# Mutating a minibinder against a Salinimicrobium DUF4251 protein

The target is a DUF4251 domain-containing protein from Salinimicrobium, possibly represented here by a single domain.

Target sequence: MKRRFLLLFLALIFVACGSSNRTSEASAEYRQMLEKVQNLDFKIENDWADPAKYSRVNLIGNPNHITFEEDNVEVFLPFFGERQFGGGYGSSGAIEYEGPLKDLEIEEKPGKNQVRIFFRGNNESENMDFRIIVFANGNTNTSVTSSQRDQISYDGQIVKKDPE

Its binding site combines strand residues, including Glu74, Phe76, Pro78 and Glu96, with loops carrying Tyr54, Asn62, Pro63, Phe80 and Arg83. The binder is a helical protein of 83 residues.

Starting design: SPVEFQKRLREATQSILREFGMGALTEKEFARIYYAALGYAPSPTEAAFQDLYDELQKYRERFGLSEEQIEEIAQRIREAAEQ

The predicted pose of the binder on its target:
């Protein structure tokens, strides 16, 4: 005479499974994105630049990227805005860096379905901070601050790196 | 539209550079020049023009260009950015 307890036990399983499935699907998308980020095996390409003082600029069809390779990063981002030292003193208007991921921080925000990446880059004349928000669907927002430029941000997405 | 303007400016920039024998620029090298031209359009200041000129100057010796030719390239790209 234990069939009544079996039916109650099955009902509890169905409720838990239903709730678990929704949480698992959201977690799976987030975890897939998180795995790519933690492995630093991805590239960001941006569709928009959002300057501090000017209208957004469409970047589709034009080269720009943040490419992660193990301990290093290559950054090539167009810049639209003002520079503190003006023309003639800068090597390029673009934000460029190729070197180690200095002060790398990866902060998981699972409650927001986000991962936040911070790193620094520098060259002879400029220190730059890179702050990246990666959303579960692979969309990104990148903010760049520098001692020598207006702040600028970019909207893009994670893409596969080019084959060798 | 802004997208249509950007396409026309890109095409004009490329055409001008080819006319002066600069067709062998890499995609990244061309992009640096084009981005300087594109940055000039919404804020047509002397500082923004100087950025375009300085970018072009990097290629003067490589392509055998005179100072006068660099200035002509810069002026024609500026005119394209102003429509």
């Amino acid at each position: 005479m234990k069939r009544r307890f079996l039916l109650l036990f099955l009902a509890l399983i169905f409720v838990a499974c239903g709730s678990s499935n929704r949480t698992s699907e959201a977690s799976a998308e987030y975890r897939q994105m998180l795995e790519k980020v933690q492995n630093l095996d991805f590239k960001i390409e941006n569709d928009w630049a959002d300057p501090a003082k000017y209208s957004r600029v469409n970047l589709i069809g034009n080269p720009n990227h943040i490419t992660f390779e193990e301990d290093n990063v290559e950054v090539f981002l167009p810049f639209f805005g003002e520079r503190q030292f003006g023309g003639g003193y800068g090597s390029s208007g673009a934000i460029e860096y190729e070197g180690p991921l200095k002060d790398l921080e990866i902060e998981e925000k699972p409650g927001k379905n986000q991962v936040r990446i911070f790193f620094r880059g520098n060259n002879e004349s400029e220190n730059m901070d890179f702050r990246i928000i990666v959303f579960a669907n692979g969309n990104t927002n990148t903010s760049v601050t520098s001692s020598q430029r207006d702040q600028i941000s970019y909207d893009g997405q994670i893409v596969k790196k080019d084959p060798e | 539209s802004p997208v249509e303007f950007q396409k026309r400016l890109r095409e004009a920039t490329q055409s001008i550079l080819r006319e002066f024998g600069m067709g062998a620029l890499t995609e990244k090298e061309f992009a640096r020049i084009y981005y300087a031209a594109l940055g000039y359009a919404p804020s047509p200041t002397e500082a923004a023009f100087q950025d375009l000129y300085d970018e072009l100057q990097k290629y003067r010796e490589r392509f055998g260009l005179s100072e006068e030719q660099i200035e002509e390239i810069a002026q024609r790209i500026r005119e394209a950015a102003e429509q």

Whether binding rises or falls is a computed prediction, as is every structure, with no measurement to confirm it. Each round mutates the current lead, the best binder so far.

## Round 1: Y34S

Q: Tyr34, on binder helix 2, rests against target Asn62. What does Y34S do?

A: Computed binding goes down sharply, so the starting design stays. Ser34 hydrogen-bonds to Asn62, and binder Gln6 and Tyr35 gain hydrogen bonds to the target backbone. These apparently cannot make up for losing the aromatic ring's packing.

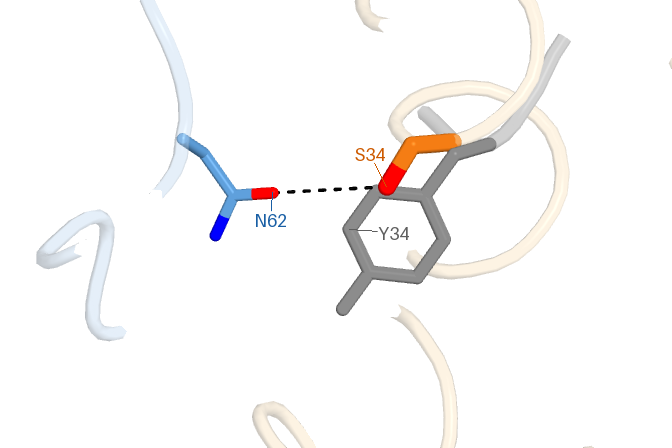
Y34S beside target Asn62, with the old side chain gray, the new one orange and the target blue. Dashes in these pictures mark polar contacts in a single prediction; the description keeps to bonds found in a majority of the models.

## Round 2: G39Q

Q: Binder Gly39, also on helix 2, only grazes target Phe80. How does G39Q fare?

A: Predicted binding is essentially unchanged, and the mutation is not kept. Gln39 lies against Phe80 and hydrogen-bonds to the backbone of target Gly81, but the cost of taking its polar amide out of water may cancel the gain.

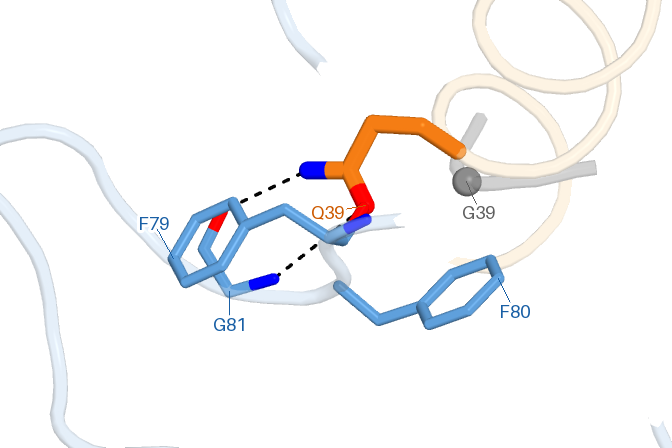
G39Q with target Phe79, Phe80 and Gly81.

## Round 3: F5H

Q: Phe5, on binder helix 1, has no lasting target contact. What follows from F5H?

A: The variant ranks about level, and Phe5 stays. Histidine makes no steady contact either, which probably explains the indifference.

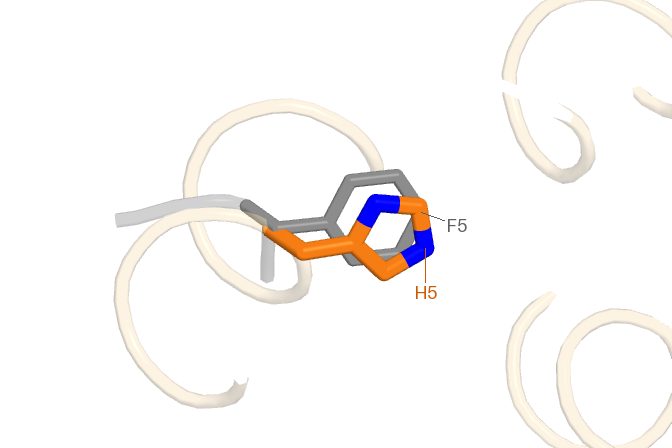
F5H, with no target residue near enough to draw.

## Round 4: E11A/A24S/G39F

Q: Binder Glu11 in helix 1 and Ala24 in a loop lack steady target contacts, while Gly39 brushes target Phe80. What comes of E11A/A24S/G39F?

A: Predicted binding is improved, and this becomes the current lead. Phe39 packs against target Tyr54, Phe80 and Gly81, while Ala11 and Ser24 stay out of the interface. A ring joining an aromatic patch is a plausible reason, although no mutation is tested alone.

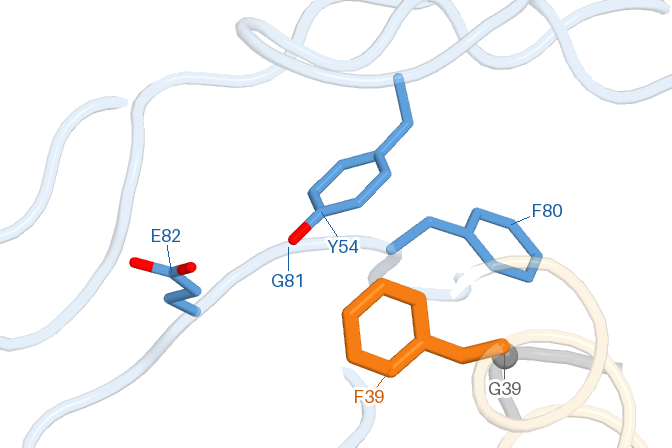
G39F with target Tyr54, Phe80, Gly81 and Glu82.

## Round 5: Y35V

Q: Tyr35, on binder helix 2, contacts target Asn62, Phe76 and Pro78 and hydrogen-bonds to the backbone of Pro63. How does Y35V compare?

A: It is expected to be a much weaker binder and is dropped. The variant has no reliable placement on the target. Valine lacks tyrosine's reach and hydroxyl, so it probably sacrifices both packing and the hydrogen bond.

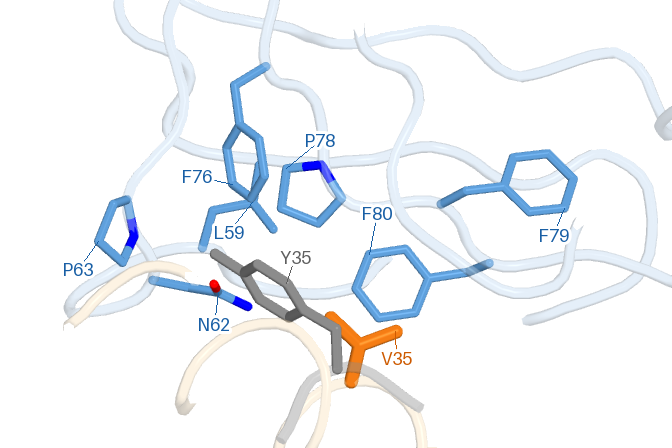
Y35V with target residues including Asn62, Pro63, Phe76 and Pro78.

## Round 6: L38K

Q: Binder Leu38, on helix 2, leans on target Phe80. What happens with L38K?

A: The design ranks far lower, so Leu38 stays. Its bound position is uncertain, but a charged amine is likely a poor substitute for leucine against a nonpolar ring.

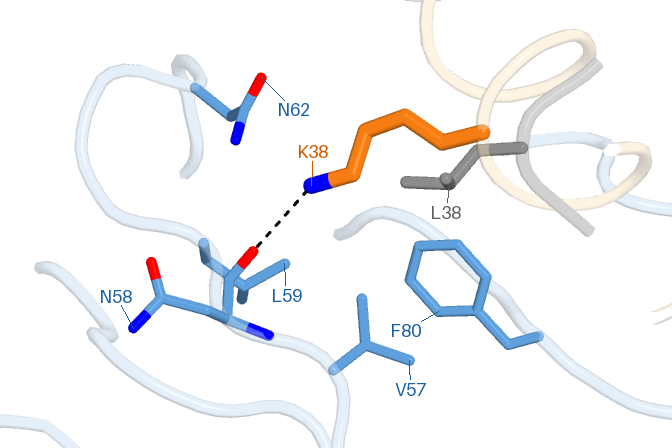
L38K with target Val57, Asn58, Leu59, Asn62 and Phe80.

## Round 7: R10L/A31Y/Y35S

Q: Binder Arg10, on helix 1, hydrogen-bonds to target Asn62. On helix 2, Ala31 meets target Pro63 and Phe76, and Tyr35 spans target Asn62, Pro63, Phe76 and Pro78. What does R10L/A31Y/Y35S do?

A: Predicted binding is greatly reduced, and the current lead stands. No dependable complex emerges. Leucine cannot make arginine's hydrogen bond, tyrosine may crowd alanine's space, and serine removes a ring; their shares cannot be separated.

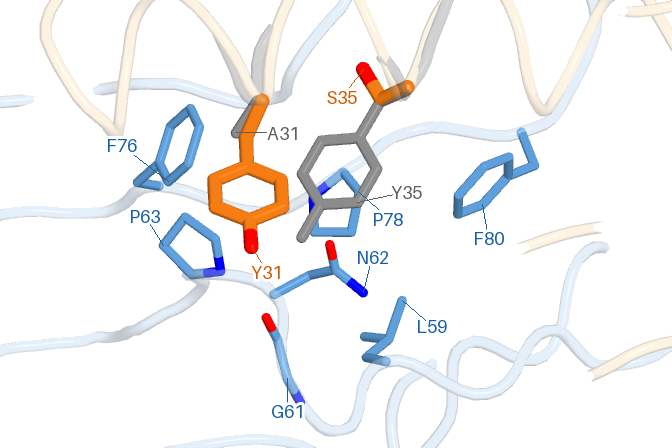
A31Y and Y35S laid onto the earlier design's pose, with target residues including Asn62, Pro63, Phe76 and Pro78.

## Round 8: R10L/E27D

Q: Binder Arg10 bonds to target Asn62, and Glu27, on binder helix 2, touches target Pro63. Where does R10L/E27D rank?

A: It ranks far lower and is discarded. With no trustworthy pose, the cause is conjectural: leucine has no polar group for Asn62, and the shorter aspartate may fail to reach Pro63.

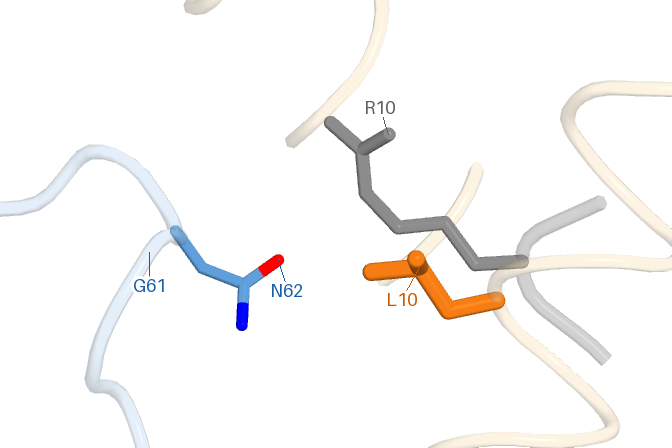
R10L with target Gly61 and Asn62.

## Round 9: K28W/Y35V/Q50W

Q: Binder Lys28, on helix 2, forms a salt bridge with target Glu74 and, like binder Tyr35, contacts target Phe76. Gln50, on binder helix 3, has no steady partner. What about K28W/Y35V/Q50W?

A: Computed binding goes down steeply, and none of the mutations is kept. The binder cannot be placed with confidence. Y35V alone already causes a large predicted loss, so this says little about either tryptophan.

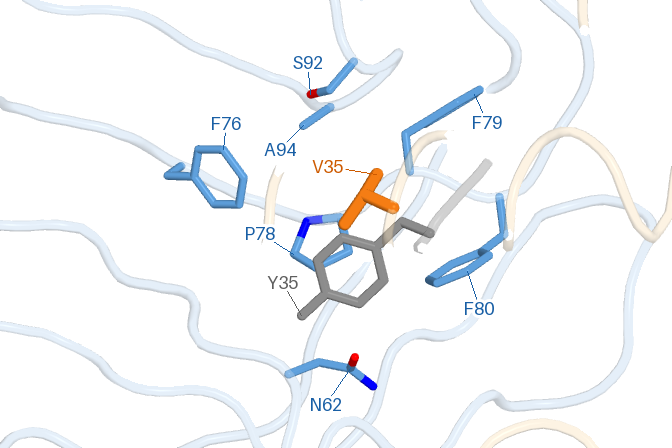
Y35V with target residues including Asn62, Phe76, Pro78 and Phe80.

## Round 10: V3E/S24A/Q69E

Q: Binder Val3 in helix 1, Ser24 in a loop and Gln69 in helix 4 make no regular target contact. What is the effect of V3E/S24A/Q69E?

A: Predicted binding is reduced, so the current lead remains. The replacements make no steady contact either, and the interface does not explain the result. S24A undoes part of round 4, another reason not to credit Phe39 alone there.

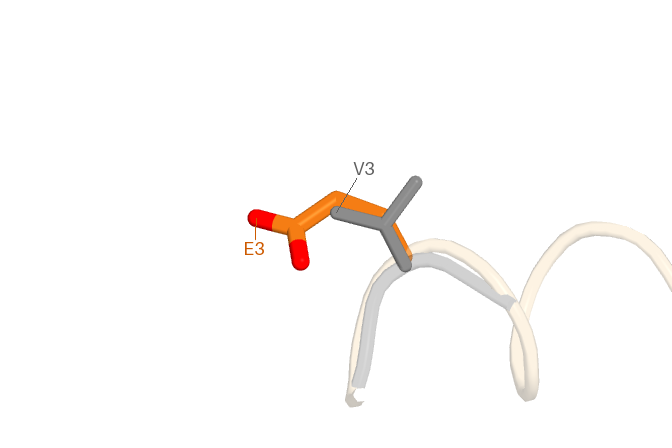
V3E, with no target residue close enough to show.

## Round 11: F39R/D51P

Q: Binder Phe39 sits against target Tyr54, Phe80 and Gly81, while Asp51, on binder helix 3, forms a salt bridge with target Arg83. How does F39R/D51P fare?

A: The variant is expected to be a far weaker binder and is set aside. Arg39 contacts target Phe79 and Phe80 and hydrogen-bonds to the Ser92 backbone, but Pro51 loses the salt bridge. Other contacts shift, including a loss of packing between binder Arg32 and target Glu96. The missing ring, the broken charge pair or proline's distortion of the helix could each contribute.

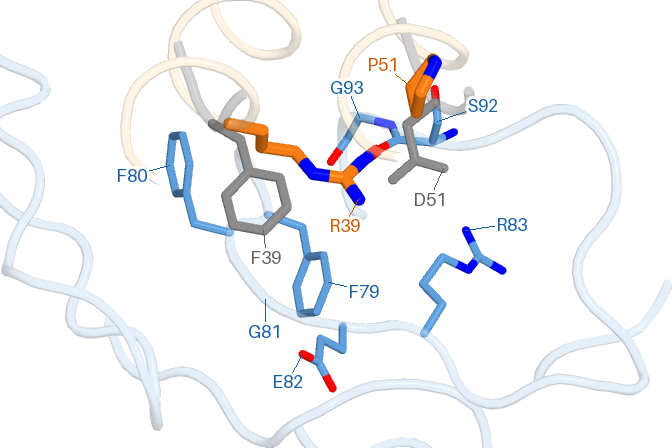
F39R and D51P with target residues including Phe79, Phe80, Arg83 and Ser92.

## Round 12: F39I/E55R

Q: Binder Phe39 occupies the target's Tyr54 and Phe80 patch, and Glu55, on binder helix 3, skims target Ser91, Ser92 and Gly93. What does F39I/E55R bring?

A: It ranks much lower and is not adopted. The bound arrangement is unresolved. Branched isoleucine may fit the patch less well than a flat ring, or the charge reversal at position 55 may be unfavorable.

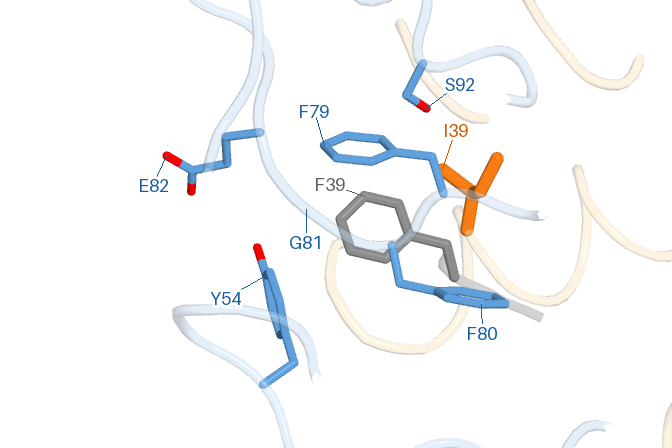
F39I with target residues including Tyr54, Phe80 and Gly81.

## Round 13: A31N/Y34F/D51N

Q: Binder Ala31 touches target Pro63 and Phe76, binder Tyr34 meets target Asn62, and binder Asp51 pairs with target Arg83. What happens with A31N/Y34F/D51N?

A: Predicted binding is strongly reduced, leaving the current lead in place. Asn31 keeps alanine's partners, but Phe34 and Asn51 hardly reach theirs, although binder Gln6 gains a hydrogen bond to Asn62. Possible costs include a polar amide against nonpolar rings, the missing hydroxyl and the lost salt bridge.

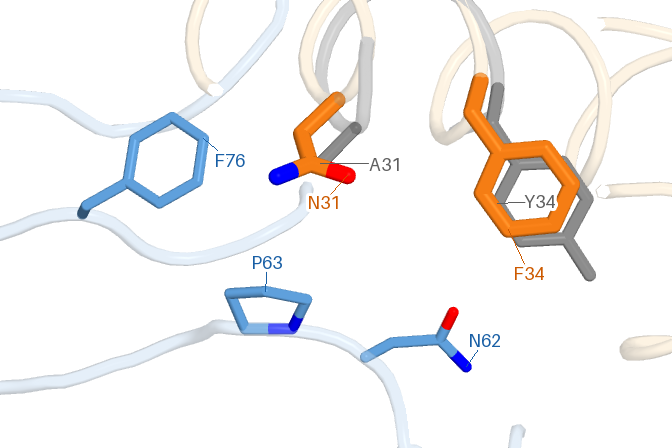
A31N and Y34F with target Asn62, Pro63 and Phe76.

## Round 14: S43Y

Q: Ser43, in a binder loop, lies against target Tyr54. How does S43Y compare?

A: Computed binding goes down, and serine is retained. Tyr43 still contacts Tyr54 but finds no new partner, so its bulk may simply be awkward here.

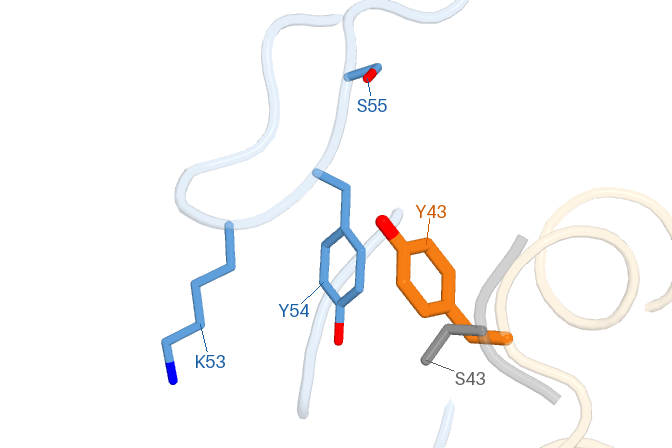
S43Y with target Lys53, Tyr54 and Ser55.

## Round 15: A36I

Q: Ala36, on binder helix 2, has no consistent target contact. What does A36I do?

A: The design ranks higher and becomes the current lead. Ile36 reaches target Ser92 and Gly93. Binder Tyr35 also gains contact with Gly93 and binder Pro42 with target Tyr54, while binder Arg32 loses its packing against target Glu96. The larger side chain probably fills space beside this loop of small residues.

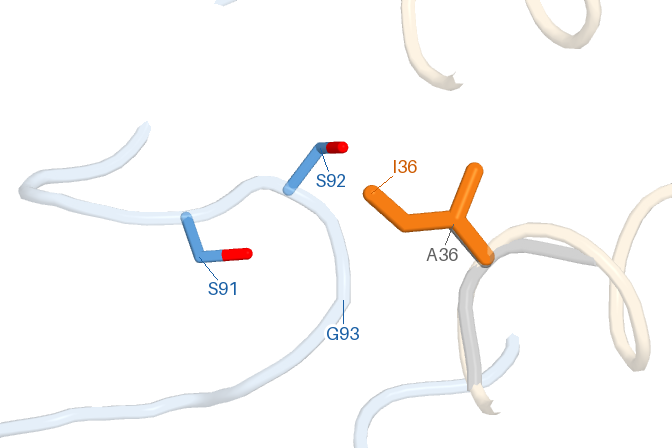
A36I with target Ser91, Ser92 and Gly93.

## Round 16: R10K/P42M

Q: Binder Arg10 hydrogen-bonds to target Asn62, and Pro42, ending binder helix 2, touches target Tyr54. What comes of R10K/P42M?

A: Computed binding goes up, and both mutations are kept. Lys10 preserves the Asn62 bond and adds one to the backbone of target Gly61. Met42 spreads across target Tyr54, Val57 and Phe80, and binder Ser43 gains a hydrogen bond to Tyr54. Added hydrogen bonding and flexible nonpolar packing may both help, though neither mutation is isolated.

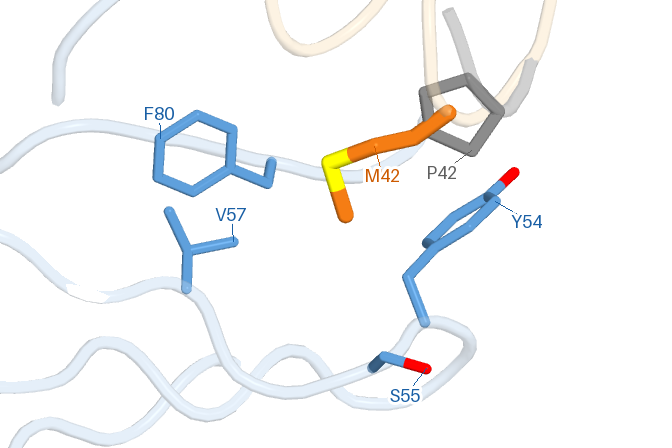
P42M with target Tyr54, Ser55, Val57 and Phe80.

## The resulting design

The best design carries R10K/E11A/A24S/A36I/G39F/P42M. It is expected to be a much stronger binder than the start, and its interface is predicted with confidence.

Final sequence: SPVEFQKRLKAATQSILREFGMGSLTEKEFARIYYIALFYAMSPTEAAFQDLYDELQKYRERFGLSEEQIEEIAQRIREAAEQ

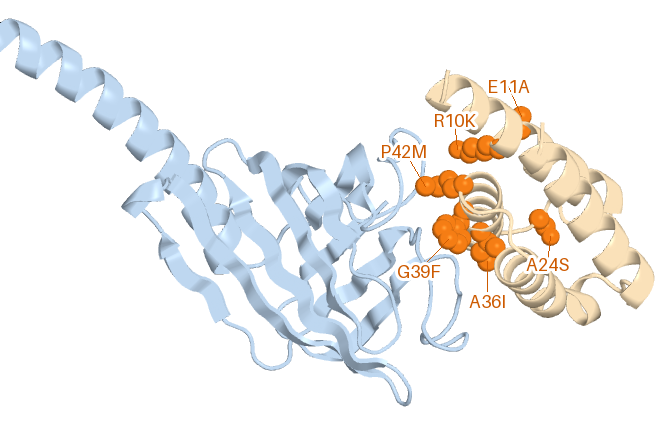
The final complex, with the target pale blue, the binder pale orange and side chains that differ from the start as orange spheres.

## What this target wants from a binder

The predictions favor an interface carried by binder helix 2. Single mutations give the clearest support: Tyr35 over target Phe76 and Pro78, nonpolar Leu38 against target Phe80, Ile36 beside target Ser92 and Gly93, and tyrosine rather than serine at position 34. Combined mutations suggest aromatic Phe39 and flexible Met42 for the target's Tyr54 and Phe80 patch.

Around this core, favored designs keep a small Ala31 and a long hydrogen-bond donor at position 10 for target Asn62. Binder Lys28, Arg32 and Asp51 pair with target Glu74, Glu96 and Arg83 respectively, though none of these positions is tested alone.

The predictions argue against shrinking binder Tyr34 or Tyr35, placing lysine at 38 or putting a bulky tyrosine at 43. Less certainly, they disfavor leucine at 10, arginine or isoleucine at 39, and removing the negative charge at 51.